# A nanobody against a cupin domain protein

The starting design is a 112-residue nanobody, modelled against the strands and loops of a cupin type-2 domain-containing protein from Pseudonocardiaceae.

Target sequence: MRTTTPLISRAADGKEAVKPDGTAVRYHLFPEYEIHWNELPDGVTQQWHHHDTIEETVYVVAGRMLLHWREDGQERTEELGAGDVARLGTAPHTWENRSGDPVRFIVFKLVLDGVDKREIFRNDKQLD

Starting design: EVQLVESGGGLVQAGGSLRLSCVASGISISNDVLAWYRQPPGNERDWVATILGSSTGYADSVKGRFTVSRDNAKNTLYLQMNSLEPEDTATYYCWDSAAYIWGQGTLVTVSS

The two are predicted to dock like this:
């Protein structure tokens, strides 16, 4: 449900976890979408997974990591560095960091409705 | 100047214990992701343990033997290492995510 005033989710107040593979996560949870801050240790490959419904988009903040995914029965690999973005779709994928430093990235999680919204993004700003 | 300084390394017999410290200066570590890594002689640097808030995580090779902790009043990260094995021989480094820096390392040698 959309609010009429800002909701502020501070880093110090959010849920925090260190996952079994060493990934450190801070969660910012809203009813309609989630934003996760992540740090993946150097030398770690995450478990392969996919989502049927959730769209994950990853923004790399610092460092580098490899995205591995499967398409049409083939494994593909791309390296992402700071400023790069990957939109994962339904592809089975994993992240590997062998860069020499931990990698910091943000994950945006939302559910798509299939509607092209570019005109809204360009035109919705109202000045006061 | 922001620095991380590890200490507490040394020579220890297999089965022994050692406690490493990492003292931060120039920053507060209270809300940071902090981690220990180790680099065995002639090998790559490996992740050992991470702490964020009250949550901790460990590499499989050290689970049950090593404990990461911190003392925010002393601005210090700790690694308690028990039941040490020769395979634990390495230079141990601390990492601070907020500053995105490494410490200088402290050598741990475990003799059989």

Every structure and outcome here is a computed prediction, untested by experiment. Numbering runs sequentially along each chain and follows no antibody scheme. Residues belong to the binder unless marked as the target's.

In the first binding loop, CDR1, Val33 rests on target Ala24 and Trp37, and the Asn31 backbone hydrogen-bonds to target Arg26. In CDR2, Thr50, Leu52 and Ser55 cover the target strand from Glu16 to Val18. In CDR3, Trp95 and Ser97 hydrogen-bond to target Glu39, while Tyr100 reaches target Ala62. Framework residues Tyr37, Trp47 and Trp102 lie against target Pro41 and Pro102. Each variant is built on the template, meaning the best design so far, and compared with it.

1. The variant Val33Phe, Ser97Ala, Ala98Asp is predicted to be strongly affinity-reducing. It has no reliable placement, so only the old contacts can guide us. Alanine lacks the hydroxyl that Ser97 offers target Glu39, and phenylalanine may crowd target Ala24 and Trp37.

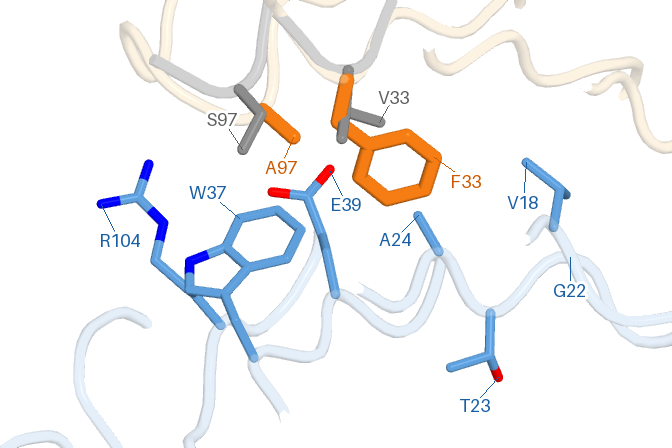
Val33Phe and Ser97Ala laid onto the template's pose near target Ala24, Trp37 and Glu39, with old side chains gray, new ones orange and target residues blue. The close-ups each come from a single predicted structure, whose polar contacts are dashed; the text goes by what most predictions agree on, which may be fewer bonds.

2. With Thr50Ile, Thr56Ile and Tyr100Trp, predicted binding is greatly diminished. In the template, Thr50 rests on target Val18, Thr56 grazes it, and Tyr100 hydrogen-bonds to the backbone of target Gly63 and Pro102. The larger replacements may fit poorly, but the new complex is too uncertain to tell.

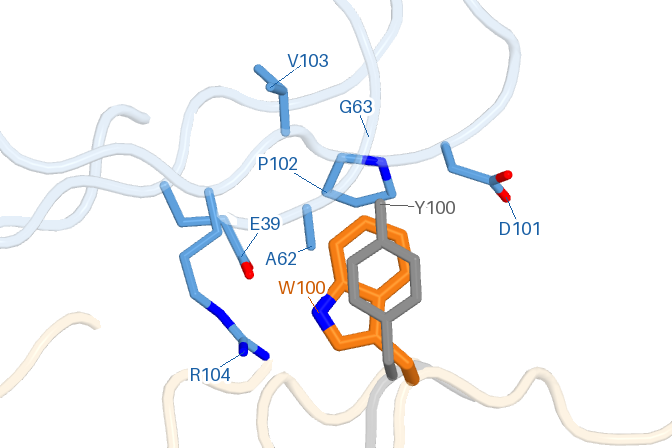
Tyr100Trp laid onto the template's pose beside target Ala62, Gly63 and Pro102.

3. Introduced into the template, Thr56Tyr, Ser97Lys and Tyr100Asp produce a large loss in computed binding. No dependable arrangement emerges. Lysine might look like a natural partner for target Glu39, but its long side chain may overshoot a bond that serine makes at close range.

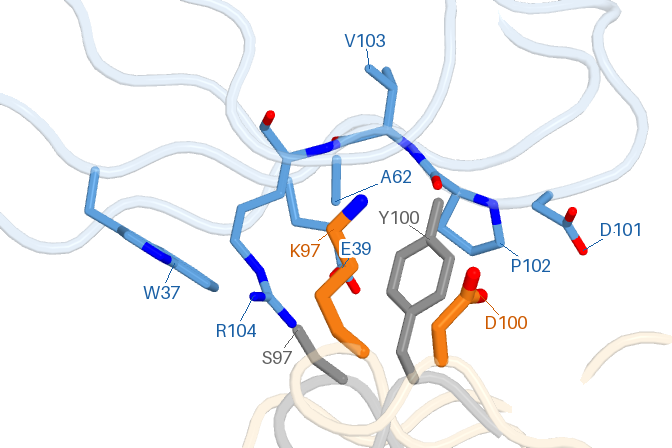
Tyr100Asp and Ser97Lys overlaid on the template's pose near target Glu39, Ala62 and Arg104.

4. Together, Ile51Tyr, Leu52Tyr and Tyr100Arg seem to diminish predicted affinity sharply. Leu52 sits among target Glu16, Ala24 and Arg26, where a rigid ring may be hard to accommodate. That remains a guess, since the variant cannot be placed with confidence.

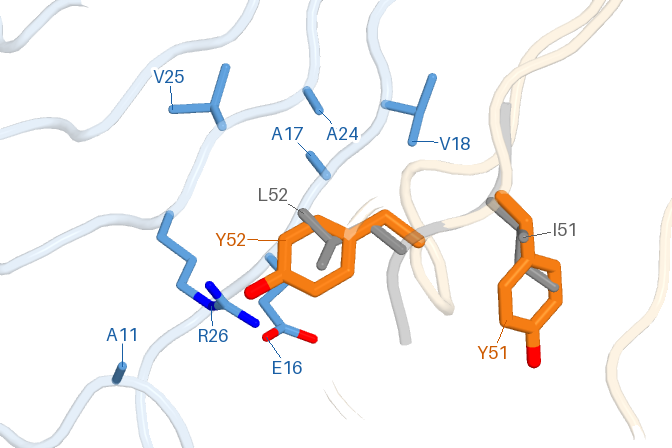
Leu52Tyr and Ile51Tyr overlaid on the template's pose near target Glu16, Val18, Ala24 and Arg26.

5. It seems from the prediction that the Leu52Met, Gly53Lys variant binds far more strongly than the template. Flexible Met52 keeps target Glu16 and Ala24 as neighbors and trades target Arg26 for Val18. Where Gly53 only brushes target Glu16, Lys53 hydrogen-bonds to it through its own backbone and also bonds to the backbone of target Ala12. Ser54 gains backbone and side-chain bonds to target Glu16 as well. This network plausibly outweighs the contacts lost between Val33 and target Ala24 and between Tyr37 and target Asp42. Both swaps join the template.

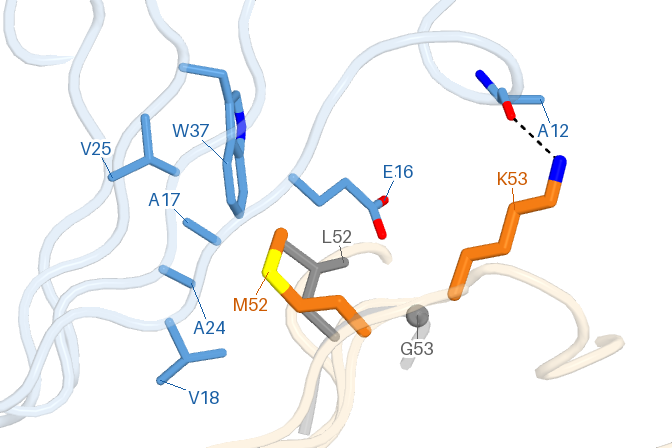
Leu52Met and Gly53Lys with target Ala12, Glu16, Val18 and Ala24.

6. The pair Asn31Tyr and Val33His is classed as affinity-reducing in the prediction. Asn31 now only grazes target Arg26, and Tyr31 finds no lasting partner. His33 keeps valine's contact with target Trp37 and adds a hydrogen bond to target Glu16, so the contacts do not readily explain the loss.

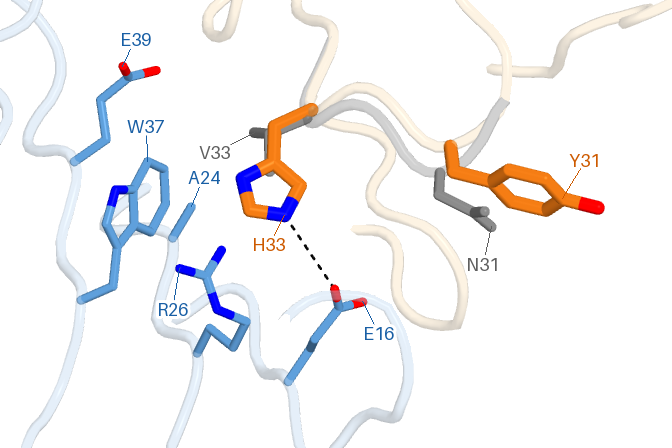
Val33His and Asn31Tyr near target Glu16, Arg26 and Trp37.

7. With Thr56Ala, Gly57Asn and Ser97Lys, modelled binding is much diminished. The variant has no trustworthy placement. Thr56 and Gly57 hardly meet target Val18, but glycine can matter through its small size and backbone freedom. The serine hydroxyl facing target Glu39 is also gone.

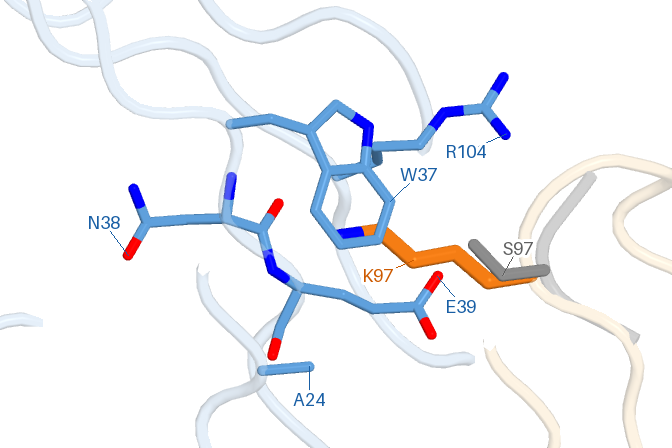
Ser97Lys laid onto the template's pose near target Trp37, Glu39 and Arg104.

8. Placed in the template, Ser54Tyr and Ser97Asn produce a large predicted loss in binding. Tyr54 keeps the backbone bond to target Glu16 but replaces the side-chain bond with packing. Asn97 still bonds to target Glu39 and now leans on target Trp37, yet loses its backbone bond to target Arg104. The added packing may be a poor exchange for those bonds.

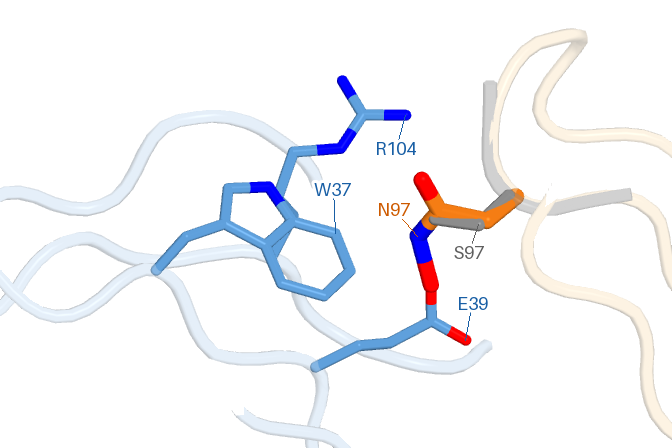
Ser97Asn among target Trp37, Glu39 and Arg104.

9. Thr56Phe and Gly57Tyr seem to diminish computed affinity greatly. Both positions start in faint contact with target Val18. Tyr57 now lies against it, while Phe56 makes no persistent contact. Ser54 loses its bonds to target Glu16, which suggests that the rings disturb how CDR2 sits.

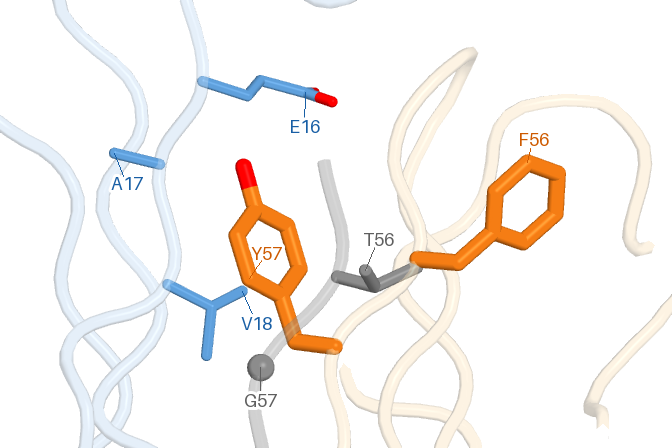
Gly57Tyr and Thr56Phe beside target Glu16, Ala17 and Val18.

10. The Gly57Ser, Trp95Leu variant is expected to bind far less strongly than the template. Trp95 both hydrogen-bonds to target Glu39 and covers target Pro102, and leucine's side chain has no donor for that bond. With no reliable complex and a second swap near target Val18, the cause stays open.

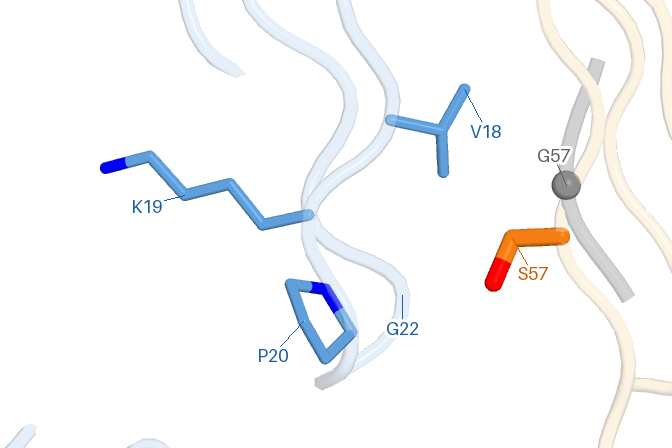
Gly57Ser near target Val18, Lys19, Pro20 and Gly22.

11. Ser55His with Ser97Gln is predicted to be strongly affinity-reducing. His55 retains serine's bond to the backbone of target Val18 and touches more of that strand. Gln97 spreads over target Trp37, Glu39 and Arg104 but no longer hydrogen-bonds to the glutamate. Covering a charged group while removing one of its partners can be costly, and may contribute here.

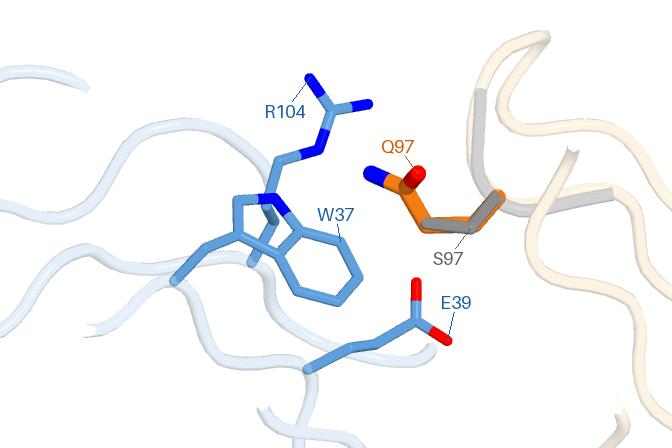
Ser97Gln among target Trp37, Glu39 and Arg104.

12. With Val33Trp and Ser97Ala, predicted binding falls steeply. Trp33 reaches well beyond target Trp37, covering target Ala24 to Arg26 and bonding to target Glu16. Meanwhile Ser54 loses its bonds to that same glutamate, and Ala97 cannot bond to target Glu39. The broader footprint appears to come at the expense of both serines' bonds.

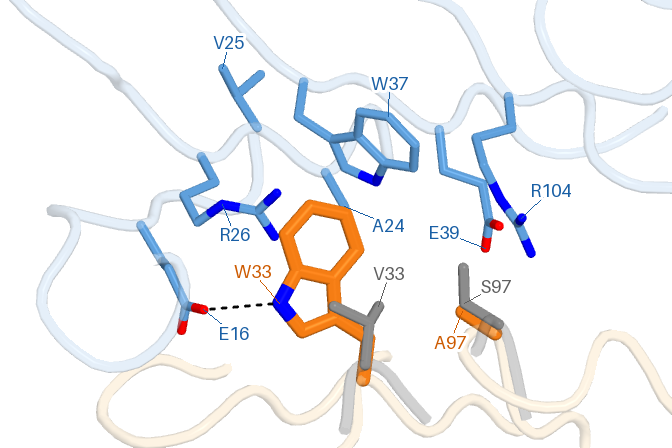
Val33Trp and Ser97Ala with target Glu16, Ala24, Arg26, Trp37 and Glu39.

13. Introduced into the template, Val33Met and Ala98Tyr produce a large loss in modelled binding. Met33 adds target Ala24 and Glu39 to valine's contact with target Trp37. Tyr98 forms a backbone bond to target Arg104, which Ala98 only skims. These apparent gains leave the result unexplained.

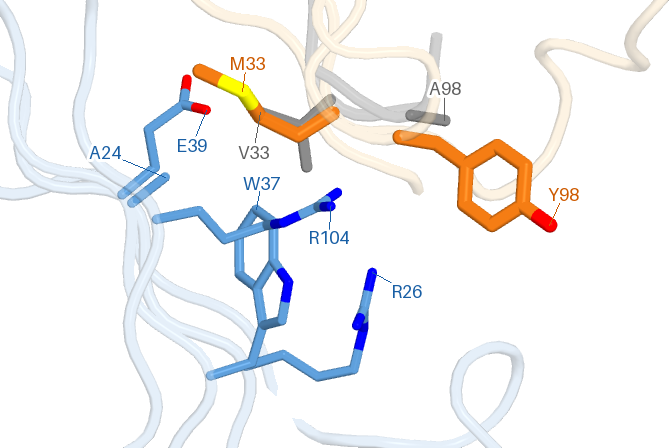
Val33Met and Ala98Tyr near target Ala24, Trp37, Glu39 and Arg104.

14. Lys53Tyr, Ser55Thr and Gly57Tyr seem to diminish predicted affinity severely. No convincing placement is found. In the template, Lys53 and Ser55 bond to the target backbone at Ala12 and Val18 respectively, and adding rings and a branched side chain may upset that geometry.

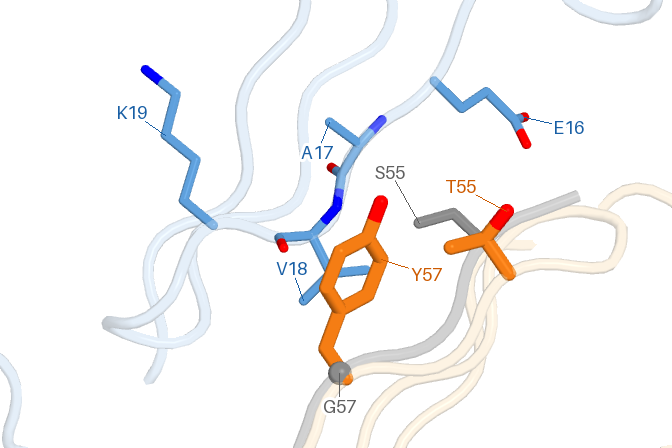
Gly57Tyr and Ser55Thr laid onto the template's pose along target Glu16 to Lys19.

15. It seems from the prediction that the Asp32Asn, Tyr58Leu, Tyr100Asn variant binds more strongly than the template. Asn100 gives up tyrosine's contacts with target Ala62, Gly63 and Pro102 for a hydrogen bond to target Arg104, against which Trp95 now also rests. An amide oxygen is a suitable acceptor for arginine. Asn32 comes into light contact with target Arg26, and position 58 has no stable target contact before or after. The changes around target Arg104 offer a plausible reason, but no swap is tested alone. All three join the template.

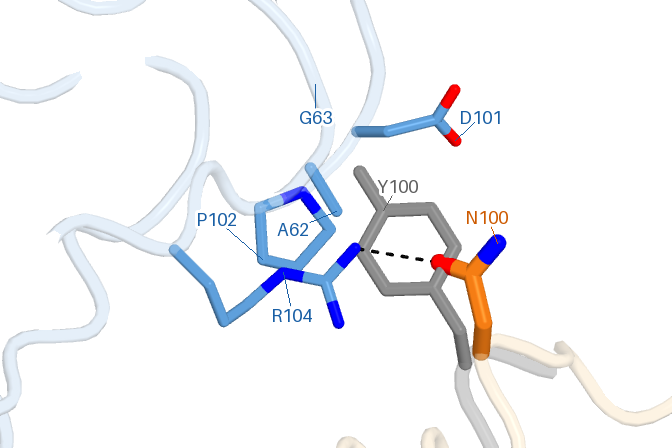
Tyr100Asn with target Ala62, Gly63, Pro102 and Arg104.

16. The combination Val33Tyr, Ser54His and Gly57Thr is computed to be strongly affinity-reducing. Its bound structure is uncertain. Each swap enlarges a small residue, facing target Trp37, Glu16 and Val18 respectively, so crowding is a possible cause.

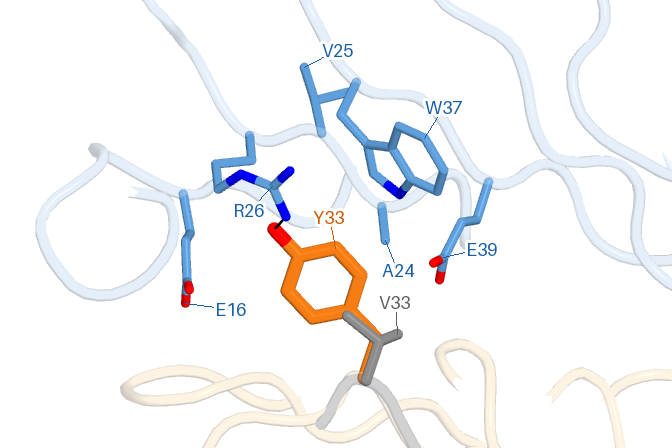
Val33Tyr near target Glu16, Ala24, Arg26 and Trp37.

17. With Asn32Leu, Ser55Arg and Ser97Asp, expected binding is greatly diminished. The new contacts cannot be read reliably. Aspartate would put a negative charge where serine bonds to target Glu39, inviting repulsion, and arginine may be too long for Ser55's place beside target Glu16 and Val18.

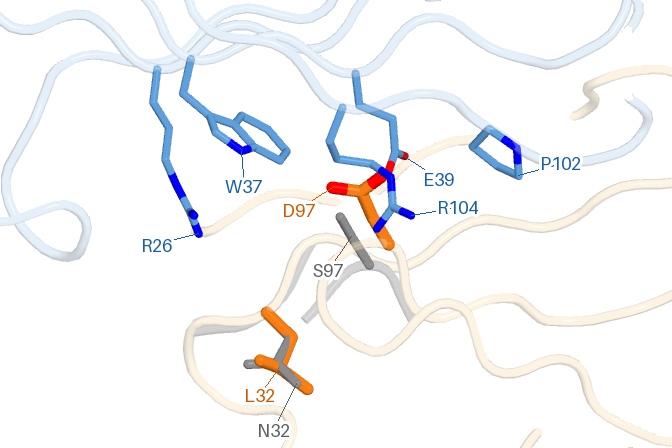
Ser97Asp and Asn32Leu overlaid on the template's pose near target Arg26, Trp37 and Glu39.

18. Added to the template, Ser55Gly and Gly57Ala produce a large predicted loss in binding. Gly55 loses serine's packing against target Glu16 and its bond to the backbone of target Val18. Ala57 merely brushes target Val18 and the loop after it. New packing elsewhere, including Val33 on target Ala24, apparently does not compensate.

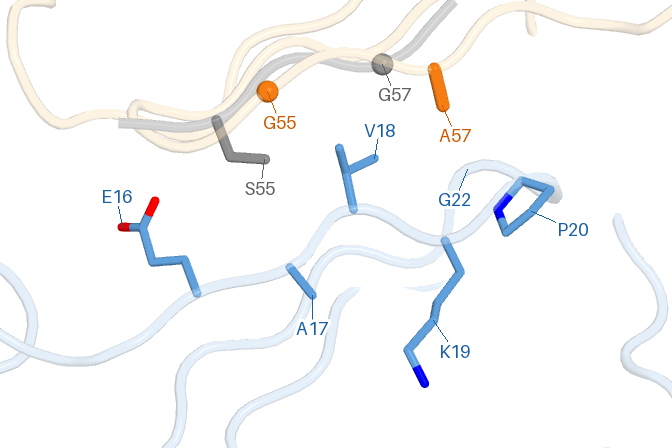
Ser55Gly and Gly57Ala along target Glu16 to Pro20 and Gly22.

19. The Gly57Ile, Ser97Gly, Asn100Ser variant is predicted to bind far less strongly than the template. It yields no dependable complex. Glycine removes the hydroxyl that meets target Glu39, serine may fall short of target Arg104, and isoleucine adds bulk beside target Val18.

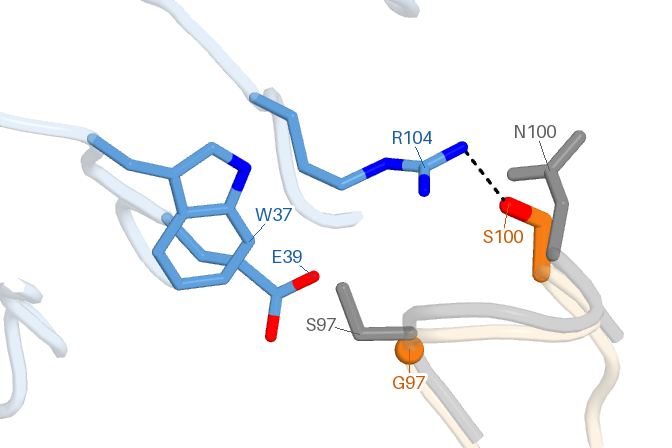
Ser97Gly and Asn100Ser near target Trp37, Glu39 and Arg104.

The best design overall is variant 15, which carries Asp32Asn, Leu52Met, Gly53Lys, Tyr58Leu and Tyr100Asn and is predicted to bind far more strongly than the starting design.

Final design: EVQLVESGGGLVQAGGSLRLSCVASGISISNNVLAWYRQPPGNERDWVATIMKSSTGLADSVKGRFTVSRDNAKNTLYLQMNSLEPEDTATYYCWDSAANIWGQGTLVTVSS

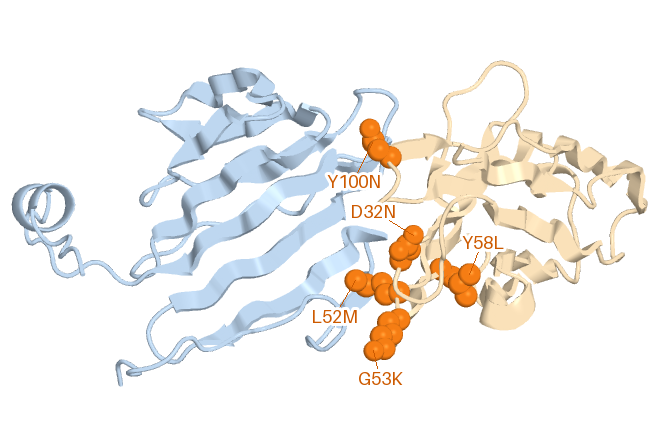
The whole final complex, with the target pale blue, the binder pale orange and the side chains that differ from the start as orange spheres.

Against this target, the predictions favor a binder that supplies hydrogen bonds to two glutamates and surrounds them with nonpolar packing. Around target Glu16, they favor flexible Met52 against target Val18 and Ala24, Lys53 reaching the backbone of target Ala12, and small hydroxyl side chains at 54 and 55. Around target Glu39, they favor Trp95 and Ser97 as donors, with the short amide of Asn100 meeting target Arg104. Compact Val33 covers target Trp37, Thr50 rests on target Val18, and the aromatic Tyr37, Trp47 and Trp102 cover target Pro41 and Pro102.

The predictions disfavor every variant that enlarges Val33, gives Gly57 a side chain, or replaces Ser54, Ser55, Thr56 or Ser97. These swaps always come with others, so the pattern is stronger evidence than any one case, and it proves no single residue essential. On balance, the predictions favor keeping these positions small and avoiding bulk that gains surface contact at the cost of an existing hydrogen bond.